Some binding sites are greasy, some are charged, and this one is both. A nonpolar patch lies among positive and negative side chains, with stretches of exposed backbone nearby. A binder has to bury enough hydrophobic surface to hold on, yet still give the charges and the backbone suitable partners. Here a 91-residue minibinder, which meets the target mainly through two helices, faces that problem one candidate at a time.

The target is an AAA family ATPase from Terriglobia, and the sequence shown may be only one domain of it. Everything said here about structure or binding comes from computer prediction, not from an experiment.

Target sequence: MAEAVIFVGLPGSGKTTYFQEHFAATHEHVSRDVQQSTAREAALIDECLRSGRSFVVDNTNATRAVRALYIRRAKAAGFRILSYFFDTPARTAIGRNNHRKDKRRIPVPAILKAAKHLEPPSLDEGIDEIETIRPEPDSDRETFTQPAS

Starting design, the first working design: MPPSPRRRRRRRLTAREQRRERRRWRRRRRRRLARELRELSREWQRQIRRLQRELRRRDDSRARRDERERLRELQRQLREFKRAFRHFLDD

A model of the two together, with the target as the first chain:
């Protein structure tokens, strides 16, 4: 019943929008952007695991090593583990990130580092179910790269 | 073309072999990304050149100011991207 949902995807891949549309009513939002500190993030996860509240880890989570930290704790607490892989091309993620106005824009080097090290989630990590999310091609995310149709 | 995980014969690979396959996949992905990012850089430069030409033709001073600000932002973002991309290639 309780589930730990691990998002995997570049900055600018649409993770937080997806959370708001599909998970916000039923899952706690664990995100470095929201909690503003590693300690607060960990404390919220601890509380969810102790109380049986479902949650989403809405961070880049690019590597197996990073995901193992969440998976081990969630399995020990008896949570079902889901992963959503936001399979957004780096060019699309960079384009979306560059259009951020008064929001926190992620430096392009961080996006490229995440893209370079990205490891798609796999069931052999102890994940029970994986969903892959692909972007729609008709977005205006490519305002500066829309010469090709 | 998103990459697909190698799932055929997964049961027959040792942990060491799985690590080697993931490393090979990462190397191929990096090469593909490098090509895609070079194309993005070229498209970005073309869009900047297009905006520069459009700016030369506009005679509405408010519209010119807004378009000039957008051009400056795109140029700044391209410089940041190019610096990051050089670092990506060096790693």
């Amino acid at each position: 019943m309780a589930e730990a949902v691990i998002f995997v995807g570049l900055p600018g891949s649409g993770k937080t929008t997806y959370f708001q549309e599909h998970f916000a009513a039923t899952h706690e939002h664990v995100s470095r952007d929201v909690q503003q500190s590693t300690a607060r993030e960990a404390a919220l996860i601890d509380e969810c695991l102790r109380s049986g509240r479902s949650f989403v880890v809405d961070n880049t989570n690019a590597t197996r090593a990073v995901r193992a930290l969440y998976i081990r704790r969630a399995k020990a607490a008896g949570f079902r583990i889901l992963s959503y892989f936001f399979d957004t091309p780096a060019r699309t993620a960079i384009g979306r990130n560059n259009h951020r106005k008064d929001k926190r824009r992620i430096p392009v080097p961080a996006i490229l580092k995440a893209a370079k090290h990205l490891e798609p989630p796999s069931l052999d990590e102890g994940i029970d179910e994986i969903e892959t999310i692909r972007p729609e091609p008709d977005s205006d995310r490519e305002t500066f790269t829309q010469p090709a149709s | 073309m998103p990459p697909s995980p190698r799932r055929r014969r997964r049961r027959r690979l040792t942990a060491r072999e799985q690590r080697r396959e993931r490393r090979r996949w990462r190397r191929r992905r990096r090469r593909r990304l490098a090509r895609e990012l070079r194309e993005l850089s070229r498209e970005w430069q073309r869009q900047i050149r297009r905006l520069q030409r459009e700016l030369r033709r506009r005679d509405d001073s408010r519209a010119r100011r807004d378009e000039r600000e957008r051009l400056r932002e795109l140029q700044r973002q391209l410089r940041e991207f190019k610096r990051a991309f050089r670092h990506f290639l060096d790693d």

On the target, Ile94, Val108, Leu112 and Phe144 supply much of the greasy surface. Arg64, Arg91 and Lys116 bring positive charge, while Asp87, Glu119 and Asp124 bring negative charge. The binder's helix 1 runs past most of these groups, and helix 2 covers Val108, Pro109 and Lys116.

What happens when binder Trp25, on helix 1 against target Pro120, is replaced in the substitution Trp25Tyr?

Result: predicted binding is improved, and this candidate becomes the working design. Tyr25 still rests against Pro120. Nearby, binder Arg29 gains a hydrogen bond to the backbone of Leu118, and Arg30 gains one to the backbone of Lys116. Perhaps the smaller aromatic ring lets these neighbors settle better.

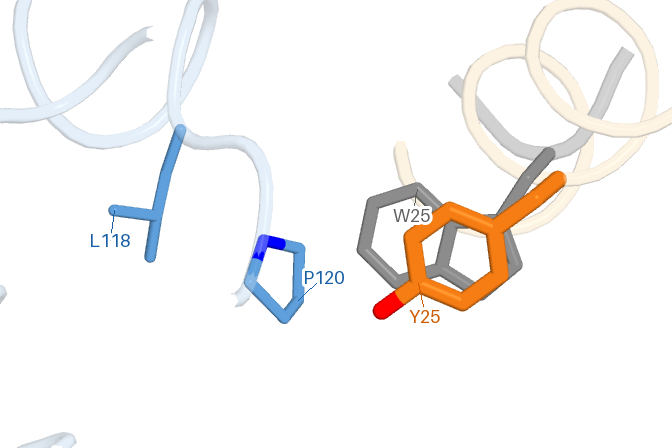
Trp25Tyr near target residues Leu118 and Pro120, with the old side chain in gray, the new one in orange and the target's residues in blue. Dashes in these pictures mark polar contacts in a single prediction; the text counts only contacts that most of the models share.

Can a small, partly polar side chain serve at binder position 37, in the middle of helix 1? The substitution is Leu37Thr.

Result: it is disfavored by the calculation, so the working design stays as it was. Leu37 lies against target Leu112, whereas Thr37 has no reliably modelled placement. A plausible reason is that Thr offers less nonpolar surface to a greasy neighbor.

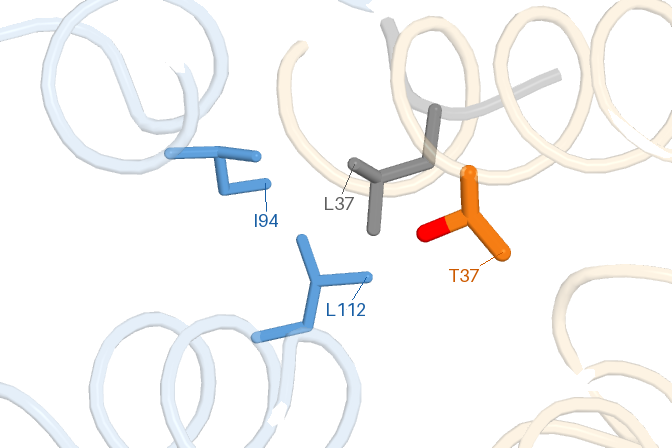
Leu37Thr near target residues Ile94 and Leu112.

How does helix 1 respond to two substitutions together, Arg29Tyr and Gln47His?

Result: there is a large predicted gain, and the pair enters the working design. Arg29 had hydrogen-bonded to the backbone of Ala115, Lys116 and Leu118. Tyr29 instead lies against Phe85, Asp87 and Leu118, while binder Arg26 takes up hydrogen bonds to the backbone of Lys116 and Leu118, giving up its salt bridge with Glu119. Gln47 had only a faint contact around Phe144, and His47 has no lasting one. Aromatic contact with Phe85 may help, but the two substitutions are not tested apart.

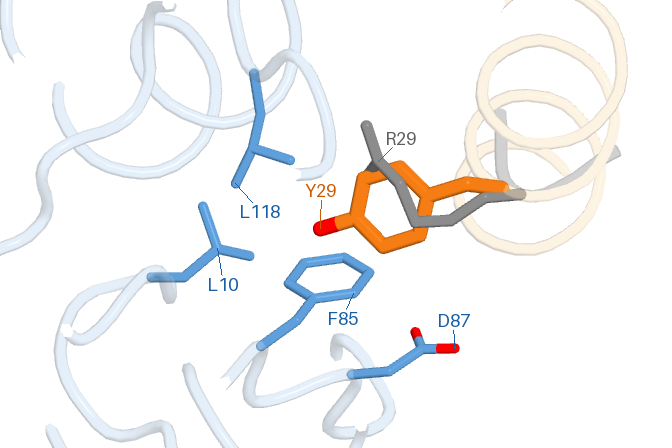
Arg29Tyr near target residues Leu10, Phe85, Asp87 and Leu118, with the old binder laid onto the new pose.

Does binder position 32, on helix 1 near target Asp87, need its full positive charge? The substitution Arg32His asks.

Result: predicted binding is weaker, and the candidate is set aside. Arg32 forms a salt bridge with Asp87, while His32 keeps no stable contact and the binder sits differently on the target. His is mostly uncharged at neutral pH, so the lost charge pairing is a likely contributor.

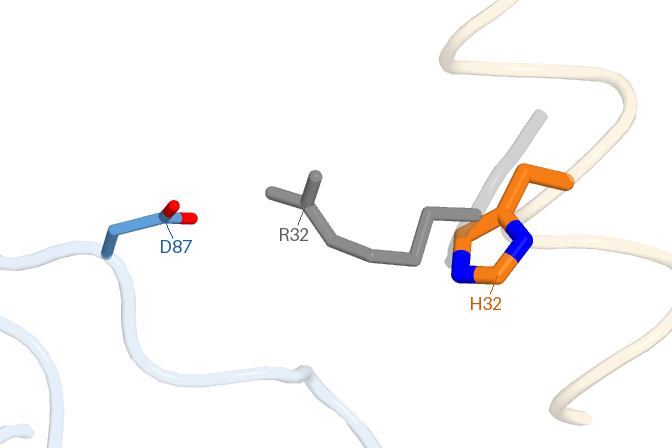
Arg32His near target residue Asp87.

What if helix 2 changes at two places, Arg70Gln and Phe81Leu?

Result: predicted affinity falls sharply, and the working design is kept. Phe81 sits against target Val108 and Leu112, but Leu81 has only a marginal contact with Leu112. Arg70 leaves its place beside Pro147, and Gln70 finds no lasting partner. The smaller side chain at 81 may fill the greasy surface poorly, though this candidate cannot separate the two effects.

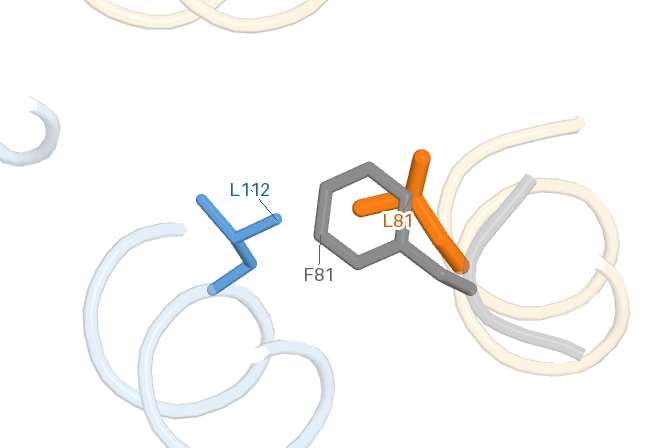
Phe81Leu near target residue Leu112, with the old binder laid onto the new pose.

Would more aromatic bulk help on both helices? This candidate combines Leu33Phe on helix 1 with Leu74Trp on helix 2.

Result: predicted binding is essentially unchanged, so the working design stays. Phe33 reaches Leu10 and Ala115 as well as Ala90, the one residue Leu33 touches. Trp74 lies along Thr145, Gln146 and Pro147, where Leu74 has only a slight contact. The contacts grow without a matching gain, and they do not show why.

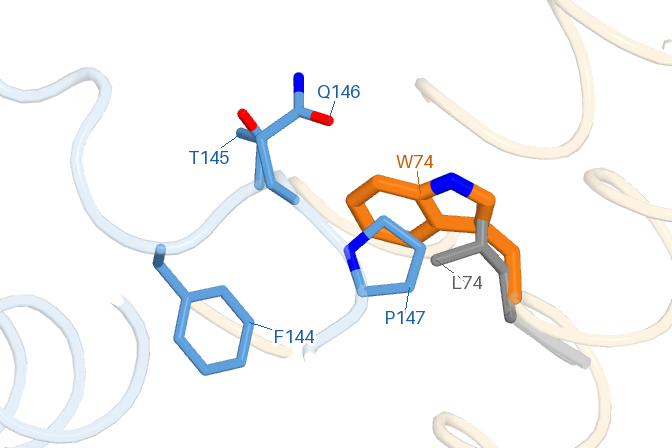
Leu74Trp near target residues Phe144, Thr145, Gln146 and Pro147.

Can a different aromatic ring stand in at position 44 on helix 1 while a helix 2 residue also changes? The substitutions are Trp44Tyr and His87Gln.

Result: a large predicted loss, and neither change is carried forward. Tyr44 still touches target Phe144, as Trp44 does. At position 87, the binder's backbone hydrogen bond to Lys116 disappears, leaving only a light contact. Tyr is smaller and more polar than Trp, which may matter beside Phe144, but the loss cannot be assigned to either substitution.

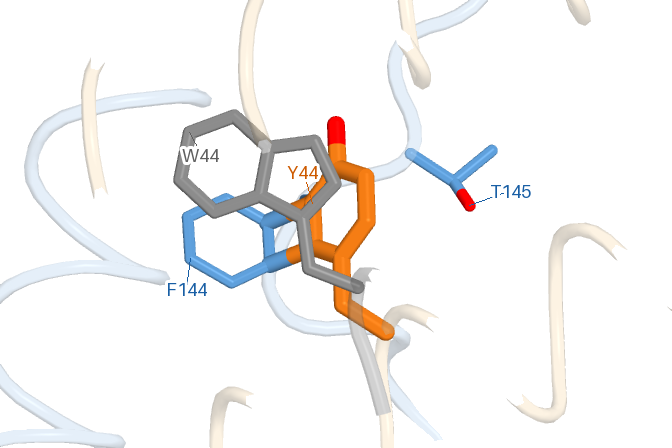
Trp44Tyr near target residues Phe144 and Thr145.

How do a reshaped side chain and a new negative charge fare together, in Leu40Ile on helix 1 and Leu74Glu on helix 2?

Result: this candidate is disfavored by the calculation, and the working design stands. Leu40 meets target Ile94, whereas Ile40 turns up against Ala90 and Arg91. Glu74, like Leu74, makes only weak contact near Thr145. Losing the greasy contact with Ile94 could play a part, but the pair leaves the cause open.

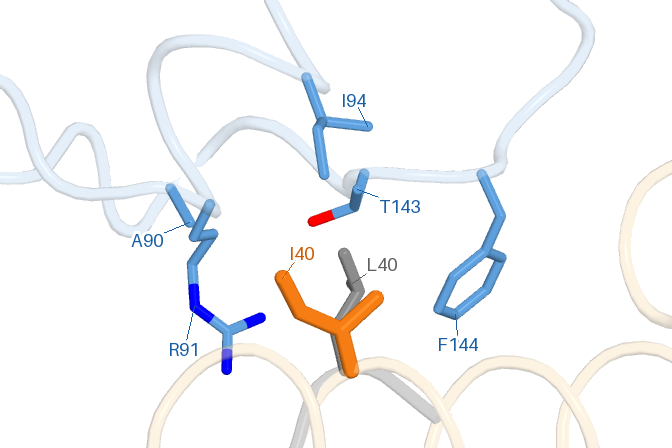
Leu40Ile near target residues Ala90, Arg91, Ile94, Thr143 and Phe144.

Could a larger aromatic ring fit at position 81, with a nonpolar residue at 70? Here the substitutions are Arg70Leu and Phe81Trp, both on helix 2.

Result: predicted binding is much reduced, and the working design does not change. Neither new side chain has a placement that can be trusted, so there are no new contacts to compare with those of Phe81 at Val108 and Leu112. Trp may be too large for the space Phe fills, though Arg70Leu is also present.

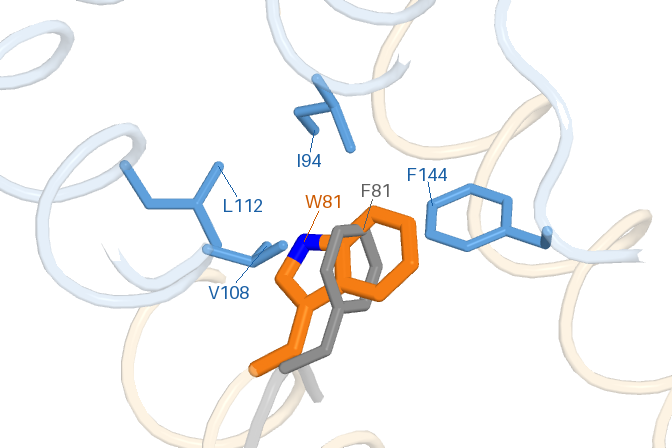
Phe81Trp near target residues Ile94, Val108, Leu112 and Phe144.

Can a greasy side chain replace the acid at position 36 on helix 1? The substitution is Glu36Ile.

Result: predicted affinity drops by a wide margin, and Glu36 stays. Its side chain hydrogen-bonds to the backbone of target Ala90 and lies against Pro89. Ile36 has no dependable modelled position. Ile cannot make a side-chain hydrogen bond, which probably explains part of the loss.

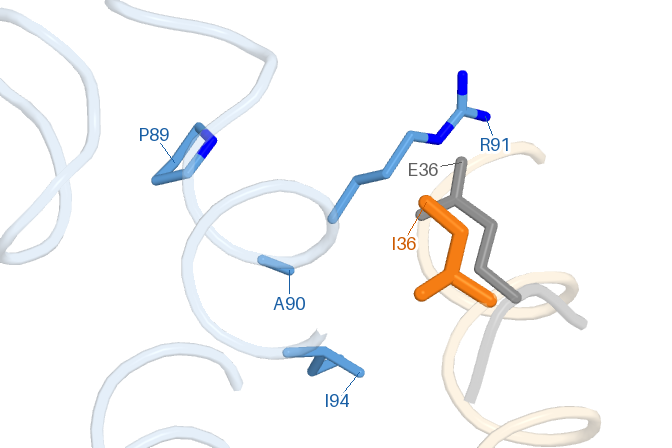
Glu36Ile near target residues Pro89, Ala90, Arg91 and Ile94.

What becomes of the interface with Trp44Leu on helix 1 and Arg70Phe on helix 2?

Result: the calculation strongly disfavors the combination, and the working design remains. Trp44 rests on target Phe144 and Arg70 on Pro147, but neither replacement is placed with confidence. Leu44 lacks an aromatic ring to set against Phe144, a possible cause that Arg70Phe keeps from being certain.

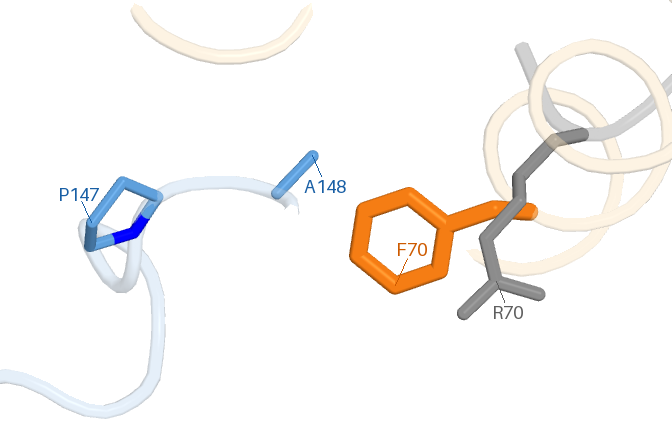
Arg70Phe near target residues Pro147 and Ala148.

Does position 25 still need an aromatic ring? Tyr25Asp puts a negative charge there instead.

Result: predicted binding is about the same, so the working design is retained. Tyr25 touches Phe85 and Pro120, while Asp25 keeps only Pro120. Binder Arg26 also loses its hydrogen bond to the backbone of Leu118. These losses would suggest a penalty, and the contacts do not explain why none appears.

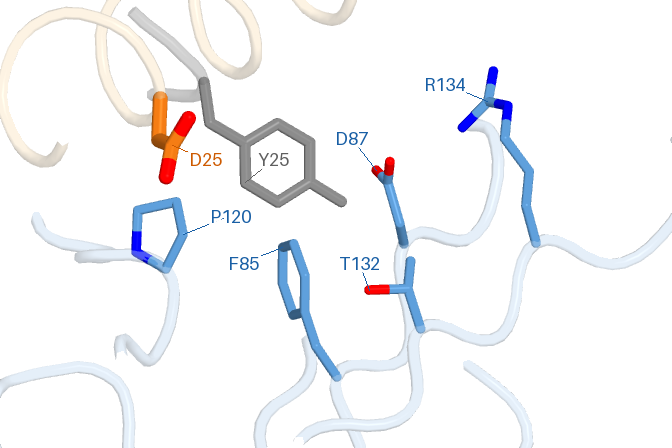
Tyr25Asp near target residues Phe85, Asp87, Pro120, Thr132 and Arg134.

What does a single added hydroxyl do at position 81? The only substitution is Phe81Tyr.

Result: predicted binding is far weaker, and Phe81 is kept. Tyr81 still lies against Val108 and Leu112, so the direct contacts look alike. Elsewhere, Arg26 exchanges its backbone hydrogen bonds for a salt bridge with Glu119. The likeliest reason is the cost of putting a polar hydroxyl into greasy surroundings.

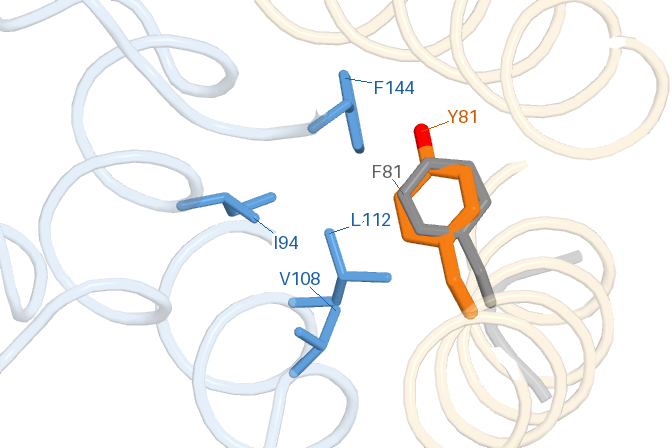
Phe81Tyr near target residues Ile94, Val108, Leu112 and Phe144.

Does side-chain shape matter at position 33, where helix 1 meets target Ala90? Leu33Ile changes the branching but not the size.

Result: the substitution is favored by the calculation and joins the working design. Ile33 touches Ala90 just as Leu33 did. The listed contacts therefore do not account for the gain, though a better fit of the branched side chain is possible.

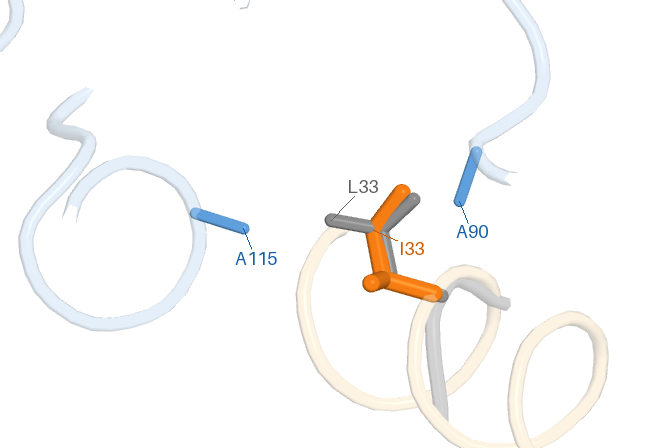
Leu33Ile near target residues Ala90 and Ala115.

How much rests on the acid at position 43 of helix 1? Glu43Ala removes its charge.

Result: no real change is predicted, and the working design keeps Glu43. The salt bridge with target Arg91 is gone, and Ala43 only grazes Arg91 and Phe144. Binder Leu40 now lies against Arg91, which may offset the loss.

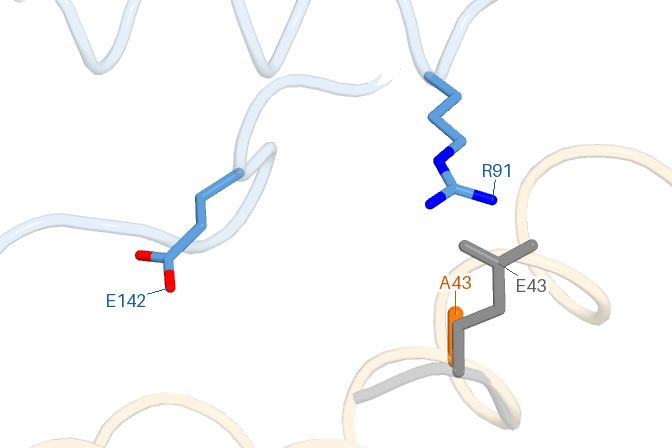
Glu43Ala near target residues Arg91 and Glu142.

What does Arg70His do on helix 2 when it is the only substitution?

Result: predicted binding stays level, and the working design is unaltered. In this design Arg70 has no lasting contact with the target, and His70 makes only faint ones with Pro147 and Ala148. With so little contact on either side, a small effect is unsurprising.

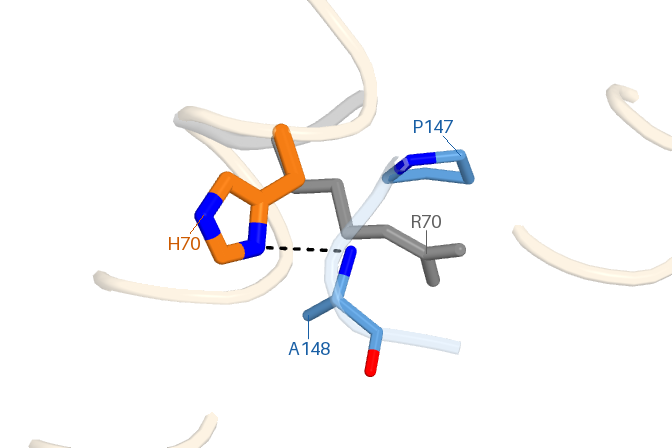
Arg70His near target residues Pro147 and Ala148.

Does adding a loop substitution alter that picture? This candidate carries Ser4Asp and Arg70His.

Result: predicted affinity neither rises nor falls appreciably, so nothing is carried forward. Position 4 has no stable contact before or after, and His70 again only skims Pro147. Both sites appear peripheral.

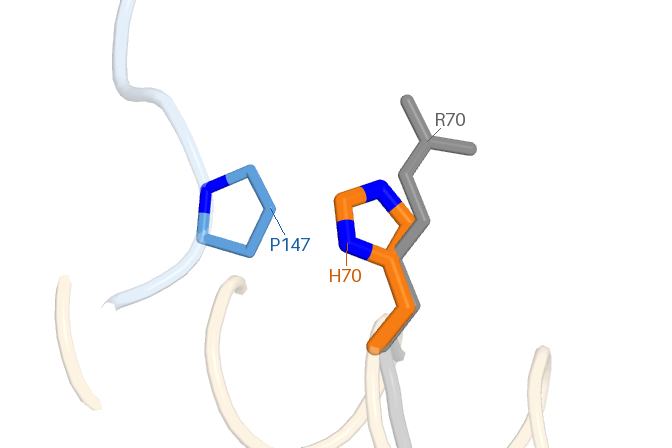
Arg70His, in the candidate that also carries Ser4Asp, near target residue Pro147.

And Ser4Asp by itself?

Result: predicted binding is unchanged, and the working design stays in place. Neither Ser4 nor Asp4 keeps a contact with the target, so the added charge has no evident partner.

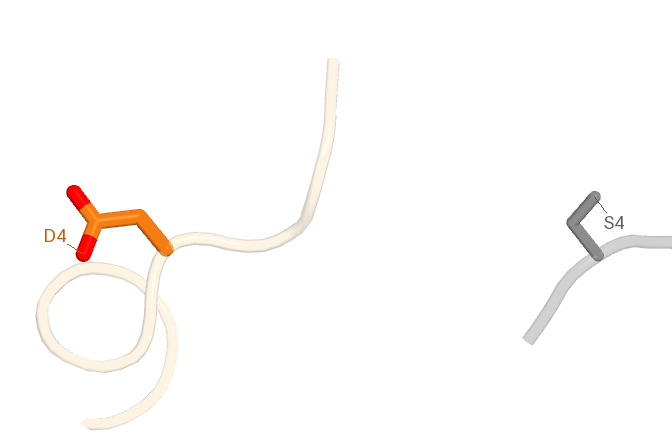
Ser4Asp, with the old binder laid onto the new pose and no target residue close enough to be drawn.

The overall best design carries Trp25Tyr, Arg29Tyr, Leu33Ile and Gln47His, and its predicted binding is far stronger than that of the starting design.

Final design: MPPSPRRRRRRRLTAREQRRERRRYRRRYRRRIARELRELSREWQRHIRRLQRELRRRDDSRARRDERERLRELQRQLREFKRAFRHFLDD

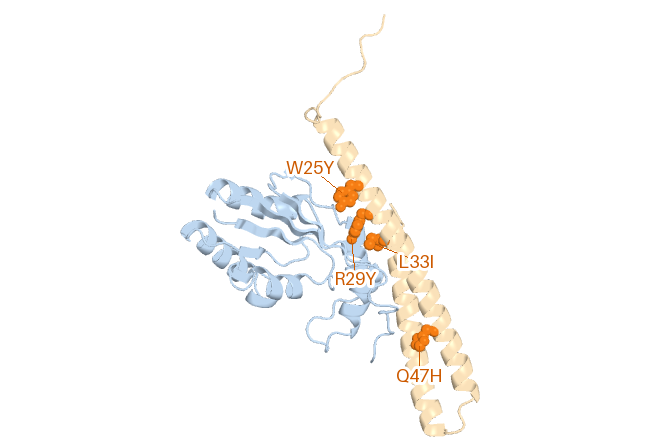
The whole final complex, with the target in pale blue, the binder in pale orange and the side chains that differ from the start as orange spheres.

What does this target want from a binder? The predictions most clearly favor Phe at position 81, against Val108 and Leu112. Tyr alone is much worse there, and Leu and Trp also fare badly, though each came with a change at 70. Position 37 favors greasy Leu over Thr beside Leu112. Trp44 looks valuable against Phe144, but both of its replacements were tested with partners, and the same doubt covers Leu40.

Polar positions need equal care. Glu36 should keep its hydrogen bond to the backbone of Ala90, and Arg32 its charge pairing with Asp87. Glu43 seems less critical, since Ala does about as well. The backbone hydrogen bond from His87 to Lys116 may be worth protecting, though that loss was never isolated.

Near the start of helix 1, Tyr25 is favored over Trp, yet Asp performs about as well, so an aromatic ring is not strictly required. Tyr29 arrived with His47 and shares its credit. At 33, Ile is favored over Leu, while Phe, tested alongside Trp74, brought no gain. His at 70 and Asp at 4 make little difference. What the predictions advise against is putting polarity or a poorly fitting side chain at 81, trading Glu36 for a greasy residue, or assuming that more contact always means stronger binding.